Mutating a helical minibinder against an Actinospica SMI1/KNR4 family protein

The starting design is a 63-residue minibinder with two helices. Helix 1 lies across the strands and neighboring loops of its target, an SMI1/KNR4 family protein from Actinospica (possibly a single domain of it), while helix 2 meets a loop at the edge of the site. All structures and binding effects here are computed estimates, untested by experiment.

Target sequence: MLDTFFVNAPEGARWPLDIDTLDQHLQERFPGMNGWIRNAPALGQDYLDFDIVLDGSRRTGSYYGGGPLILNDGDAEDWAPTIAWLLSLLPSGTPAVAMRESNPEAITPLPADPSPVQIQQILEQIAPE

Starting design: MSKEKLKRIRQSFKFMKILYEIKKAKFLEAANNDPEELEKLMKHFKKRLKRLEKLLKKAEEEE

The two are predicted to dock like this:
């Protein structure tokens, strides 16, 4: 089942990761990455819009500075390695929560410094609505 | 409803609002000037956003 995943700091916190820094990291990790700095007036700040190649498929995402990271049209297996990688860019122990568009009421904490397998298992346990 | 659940609902609403605005901008381009297709794509996100808004209002009234 394809879904959109969100990863962010818990309410009241923000990550020390701005859109320009993530753009550079994405370019290094994903050959063929495209990125754009965009603004939507209703959102009130710039965001990074991007596409990357995952296992031969072009996938899209977005990032607001400090979060959330938004990862489109995949399953937990598709996105868990990318989520683990992004969290590794943050200081060790930085808290994170995850949400699926298909069940937004079930926003779920991630463990400290999680592995891709831990992330995949947690996301798969969030049942769609 | 606990204060922790209220915080989670607020955060979920913020995320869905952000997604809605990003999809709106992209779907205008992707719909290739087909307003009927744009409405279909946006209806899904509007429904989820409205549901979260109702849950948020209910949670705030109970607090």
């Amino acid at each position: 089942m394809l879904d959109t995943f969100f990863v962010n700091a818990p309410e009241g916190a923000r990550w020390p990761l701005d859109i320009d820094t993530l753009d550079q990291h994405l370019q290094e990790r994903f050959p063929g990455m495209n990125g754009w700095i965009r603004n939507a007036p209703a959102l009130g700040q710039d965001y990074l819009d991007f596409d990357i190649v995952l296992d031969g498929s072009r996938r899209t995402g977005s990032y607001y500075g400090g979060g959330p990271l938004i990862l489109n049209d995949g399953d937990a297996e598709d996105w868990a390695p990318t989520i683990a990688w992004l969290l590794s860019l943050l200081p060790s122990g930085t808290p994170a929560v995850a949400m699926r568009e298909s069940n937004p009421e079930a926003i779920t904490p991630l463990p400290a410094d999680p592995s891709p397998v831990q992330i995949q298992q947690i996301l798969e346990q969030i049942a769609p609505e | 409803m606990s204060k922790e659940k209220l915080k989670r609902i607020r955060q979920s609403f913020k995320f869905m609002k952000i997604l809605y605005e990003i999809k709106k901008a992209k779907f205008l381009e992707a719909a290739n000037n087909d307003p009927e297709e744009l409405e279909k794509l946006m209806k899904h996100f509007k429904k989820r956003l409205k549901r979260l808004e109702k849950l948020l209002k209910k949670a705030e009234e109970e607090e």

The binder's F15, M16, I18, L19 and I22 cover a largely hydrophobic surface that includes target F6, Y47, Y64, P68 and M99. Around it, binder K14 and K26 form salt bridges with target E11 and D49, and helix 2 faces target E101 through E105. Each trial mutates the best design so far, which I call the parent.

The first trial is S12K+K26E, both in helix 1. S12 rests against target P104 and hydrogen bonds to its backbone, while K26 pairs with target D49. Predicted affinity falls far below the parent's. The model no longer places the binder reliably, so there are no new contacts to read. Lysine may be too long for the serine's space, and glutamate could repel D49, but neither is tested alone.

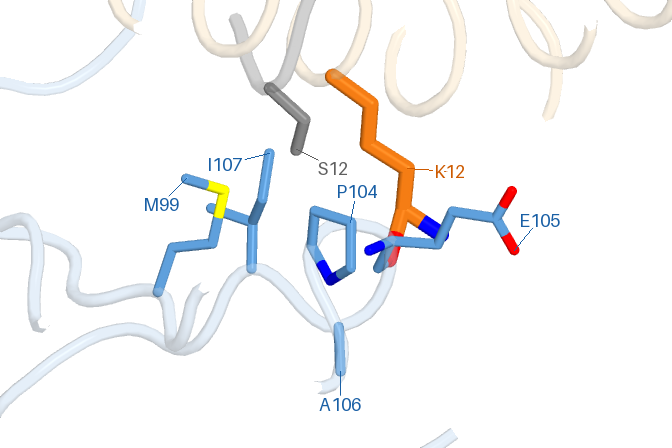
S12K near target M99, P104 and I107, with the old side chain gray, the new one orange and target residues blue. In every panel, a dashed line is a polar contact in that particular model; the description keeps to bonds found in a majority of the models.

Next is F15T+A25I+R51N. In helix 1, F15 touches target F6, N8, P68, M99 and I107, and A25 has no consistent partner. R51, in helix 2, bridges to target E105 and E129. The predicted effect on binding is an improvement, and this becomes the parent. T15 keeps F6, P68 and M99, I25 reaches target A40, and N51 gives up the salt bridges. Binder Q11 also gains a hydrogen bond to the target's E11 backbone. A smaller residue at 15 may let the helix settle while isoleucine extends the interface, though the credit cannot be divided.

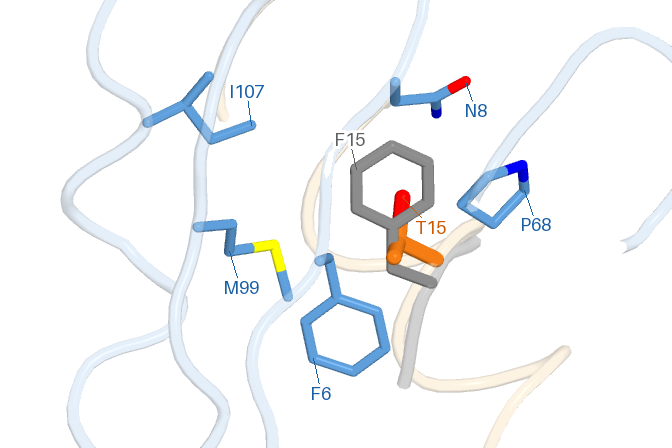
F15T beside target F6, N8, P68, M99 and I107.

Q11V replaces a helix 1 glutamine that hydrogen bonds to the backbone of target A9 and E11 and packs against target P10, E11 and I107. The model rates it a much worse binder. Valine keeps that packing and adds target N8, but its side chain cannot hydrogen bond, which likely removes an anchor on this loop. Across the interface, binder H44 and R48 lose polar contacts with target E101.

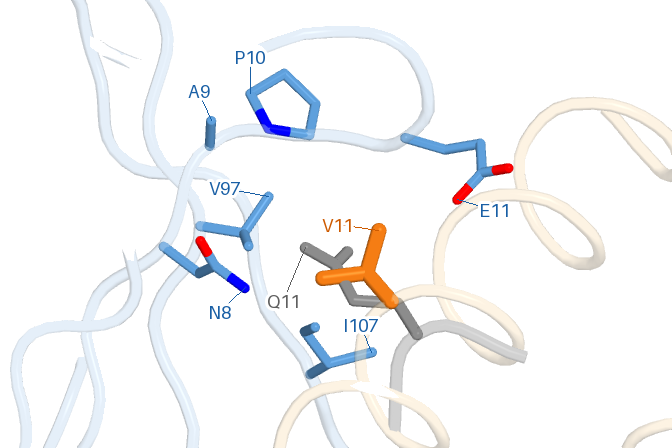
Q11V beside the target's N8 to E11 stretch and I107.

K5R changes a lysine near the start of helix 1 that makes no lasting target contact. The predicted call is essentially no change, so the parent stays. Arginine finds no partner either, as might be expected of a like-charged swap outside the interface.

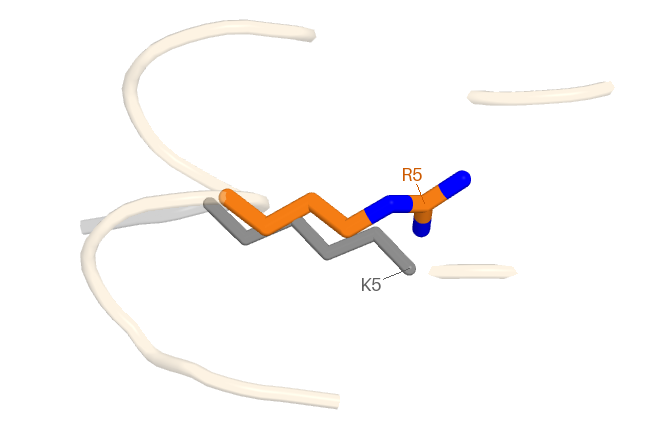
K5R, with no target residue near enough to show.

F45I+L52Y moves to helix 2, where F45 only grazes target M1 and E101 and L52 sits against target P104. Put simply, the pair is predicted to make the binder stick far less tightly. I45 is out of contact, Y52 still meets P104, and binder H44 and R48 lose polar links to target E101. The swaps may disturb how the two helices pack together, but the local contacts do not explain so large a drop.

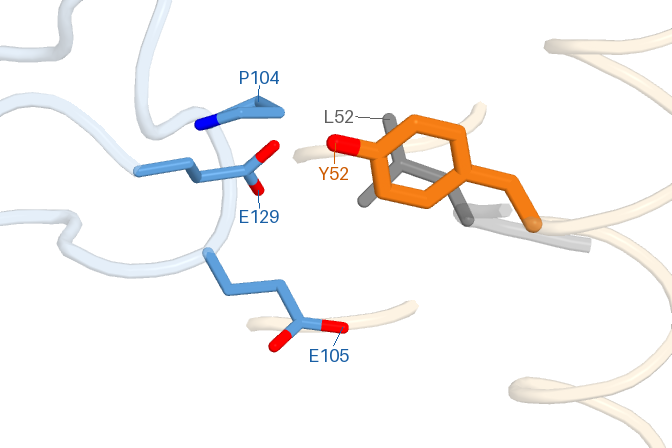
L52Y near target P104, E105 and E129.

Q11V+N51R changes the glutamine bonded to the target's A9 and E11 backbone and restores arginine at 51, where asparagine has no regular partner. Modeled affinity is diminished versus the parent. R51 regains a salt bridge to target E105, while V11 again lacks the hydrogen bonds. The loss is milder than with Q11V alone, so the arginine may compensate in part.

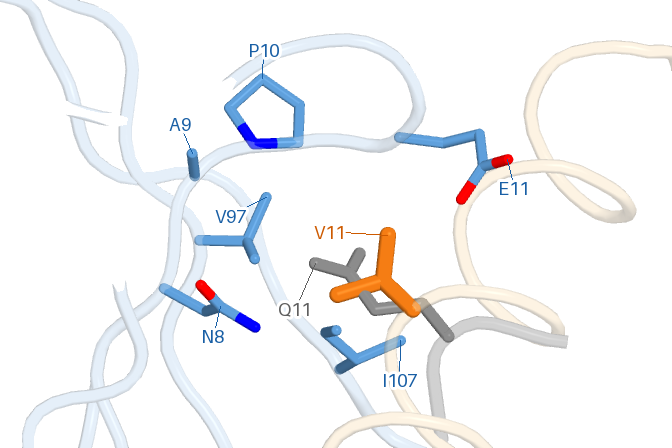
Q11V with target A9, P10, E11 and I107.

I9L+Q11V+E21V is all in helix 1. I9 has no stable contact, Q11 holds the target's A9 to E11 loop, and E21 lies against target A42 and L43. The computed effect is a reduction in binding. L9 picks up target E105, V21 keeps only L43, and binder I25 leaves target A40. The missing glutamine is the likely cost, with the other two mutations together apparently softening it.

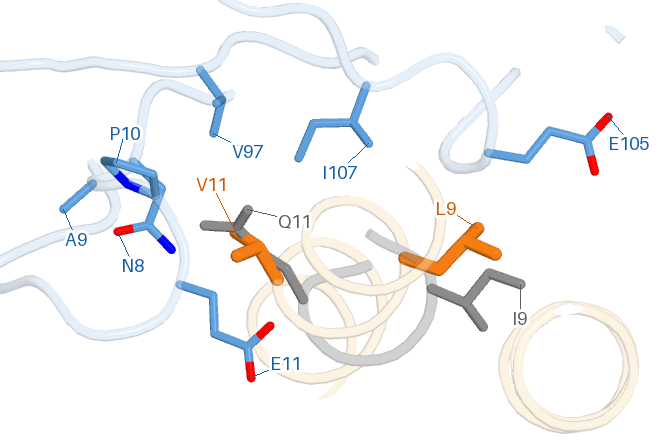
Q11V and I9L near target A9, E11, E105 and I107.

Q11V+R48E pairs the same glutamine swap with a charge reversal in helix 2. R48 binds target E101 through both a salt bridge and a backbone hydrogen bond, and touches target S102. This is expected to be a far worse binder. E48 loses those contacts and just brushes target P104. An acid facing E101 looks unfavorable, but Q11V alone already causes a large drop, so the cost of R48E is unclear.

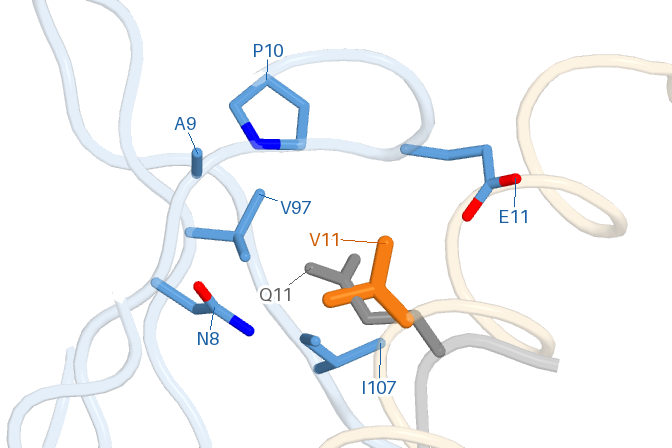
Q11V among target N8, A9, P10 and E11.

In R8L+K24I, both in helix 1, R8 leans on target I107 and K24 makes no persistent target contact. The predicted call is sharply reduced binding. L8 spreads over target V97, I107 and P109, a reasonable home for leucine, while I24 still has no partner and binder T15 loses target P68. These contacts hardly account for the result. One possibility is that isoleucine is poorly suited to a position facing away from the target.

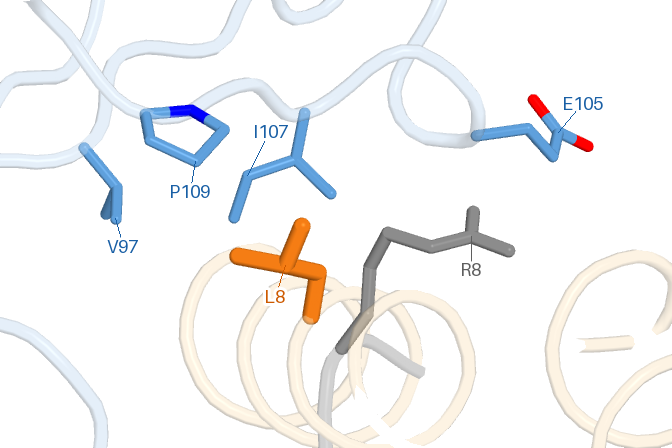
R8L beside target V97, I107 and P109.

Q11I puts a larger branched side chain in place of the glutamine that bonds to the target's A9 and E11 backbone. In short, the binder is predicted to hold less tightly. Isoleucine touches target N8 and E11 but makes neither hydrogen bond. Like valine, it suggests that hydrophobic packing here cannot replace the amide.

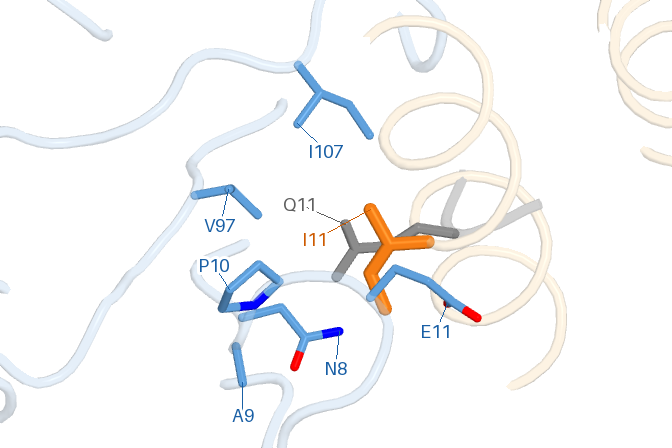
Q11I near target N8, A9, E11 and I107.

K14P+I22R changes two helix 1 contacts: K14's salt bridge with target E11, and I22's packing against target Y47 and S62. Predicted affinity drops far below the parent's, and no dependable bound arrangement emerges. Proline tends to break a helix, and arginine brings a long, charged side chain to a spot that held a compact hydrophobic one. Either could be enough.

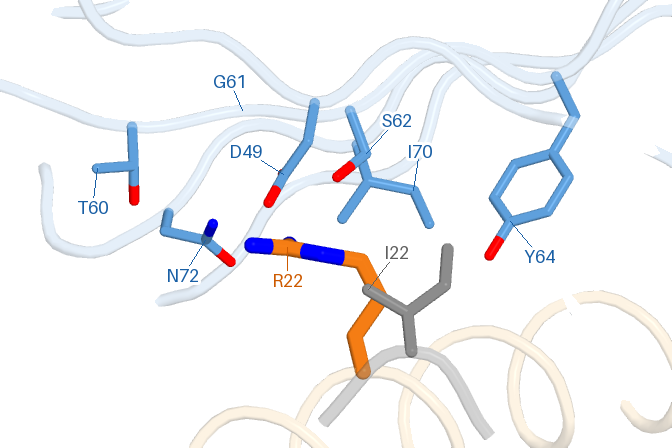
I22R near target D49, S62, Y64 and I70.

K26Q+L52N alters the helix 1 lysine paired with target D49 and the helix 2 leucine resting on target P104. Judged against the parent, the predicted effect is neutral, and the pair is not kept. Q26 hydrogen bonds to D49, while N52 only skims P104. A neutral donor may serve D49 adequately, and the leucine may contribute little, unless the two changes offset each other.

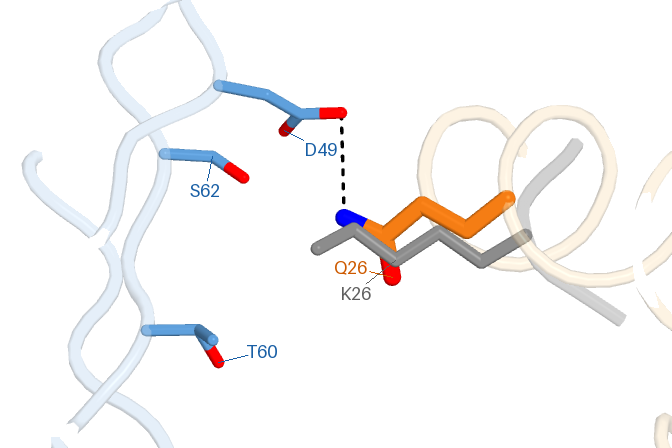
K26Q beside target D49, T60 and S62.

R8L+I9L changes neighbors early in helix 1, where R8 touches target I107 and I9 has no settled contact. By the model this is probably a better binder, and it becomes the parent. L8 covers target V97, I107 and P109, and L9 packs against target E105. Binder S12 gains packing on target M99 and I107, and T15 hydrogen bonds to target N8, although Q11 keeps only its backbone bond to target A9. Better hydrophobic coverage plausibly helps. Since R8L appears in both pairs, the earlier drop seems tied to K24I or to the absence of I9L.

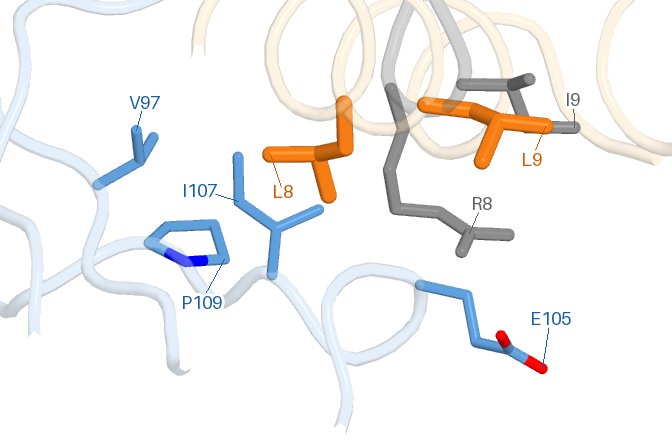
R8L and I9L against target V97, E105, I107 and P109.

L19Y replaces a leucine in the middle of helix 1 that contacts target F6 and I70. The predicted call is enhanced binding, making this the new parent. Tyrosine keeps both contacts, adds packing with target T4 and E101, and hydrogen bonds to T4. Its ring probably covers the hydrophobic strand surface while its hydroxyl reaches the polar rim. The gain comes even though binder H44 lets go of target E101.

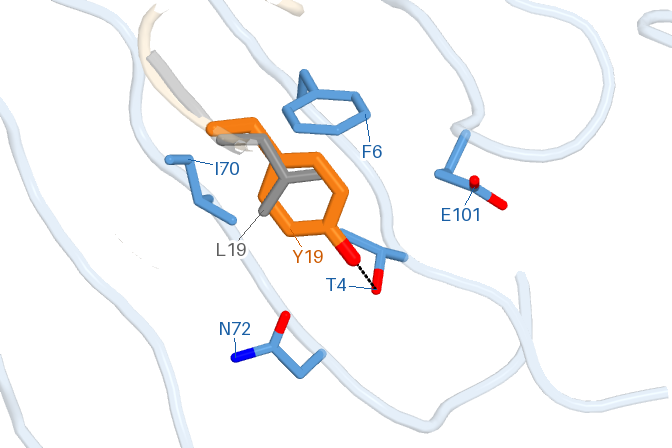
L19Y with target T4, F6, I70 and E101.

M16I swaps a helix 1 methionine lying against target F6, M99 and P104. Put simply, the modeled binder sticks less tightly. I16 keeps F6 and M99 but trades P104 for E101, and binder I25 loses target Y47. New hydrogen bonds from binder Y20 and H44 to target E101 do not make up the difference. Flexible methionine probably fits this space better than a shorter, branched side chain.

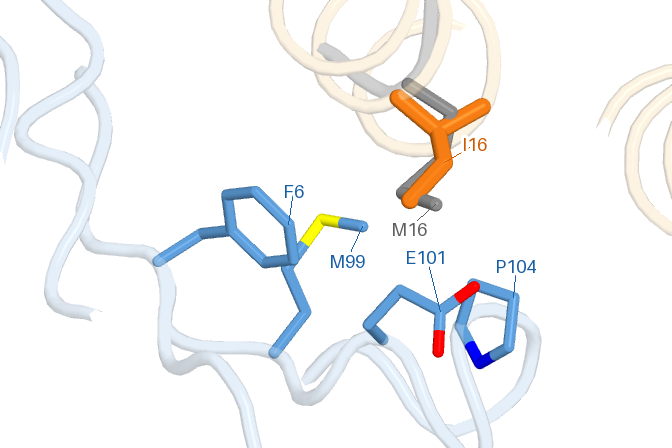
M16I among target F6, M99, E101 and P104.

K5R is tried on the current parent, where K5 lightly touches target E105. Predicted affinity is retained, and the parent stays. Arginine now hydrogen bonds to the E105 backbone, but a bond at such an exposed edge probably adds little.

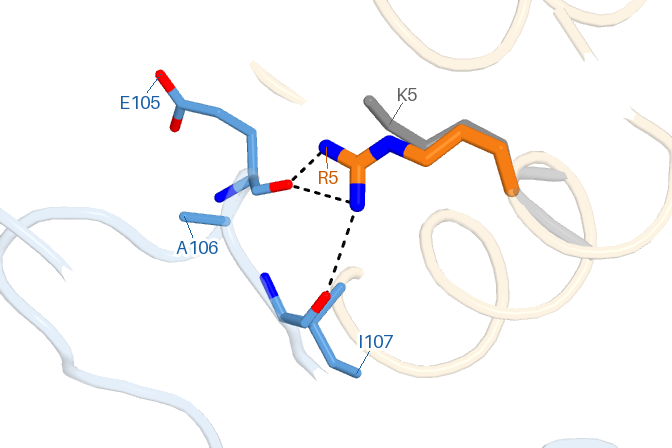
K5R near target E105, A106 and I107.

The best design overall carries R8L+I9L+F15T+L19Y+A25I+R51N. It is predicted to bind far better than the start, and its interface is modeled with confidence.

Final design: MSKEKLKLLRQSFKTMKIYYEIKKIKFLEAANNDPEELEKLMKHFKKRLKNLEKLLKKAEEEE

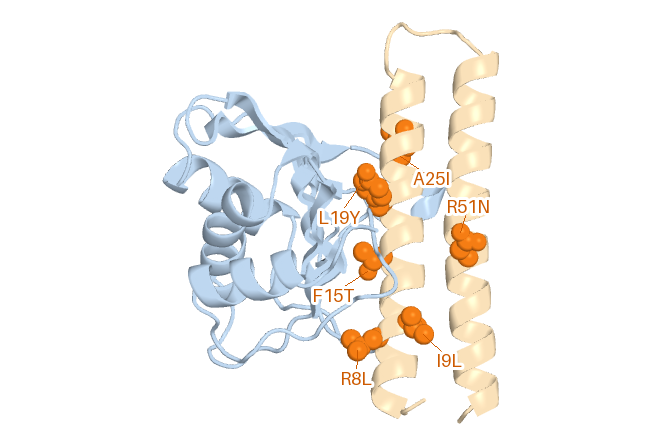
The final complex, with the target pale blue, the binder pale orange and the side chains that differ from the start as orange spheres.

For this target, the predictions favor an unbroken helix 1 with a hydrophobic center and a few well-placed polar groups. The clearest preferences, each tested alone, are binder Q11 for hydrogen bonding to the target's loop backbone, flexible M16 against target F6, M99 and P104, and Y19 for covering target F6 and I70 while reaching T4. Support from combined mutations goes to leucines at binder 8 and 9 beside the target's I107 and E105, a small T15, and I25 near target A40 and Y47.

The modeled interface also keeps a small S12 by target P104, hydrophobic I18 and I22, and binder K14 and R48 opposite target E11 and E101. Lysine or glutamine appears to serve at binder 26, facing target D49, and binder 5 takes lysine or arginine equally. The predictions argue against valine or isoleucine at binder 11 and isoleucine at 16. With less certainty, since these come only in combinations, they discourage proline in helix 1, long charged residues at 12 or 22, acids at 26 or 48, isoleucine at 24, and F45I+L52Y.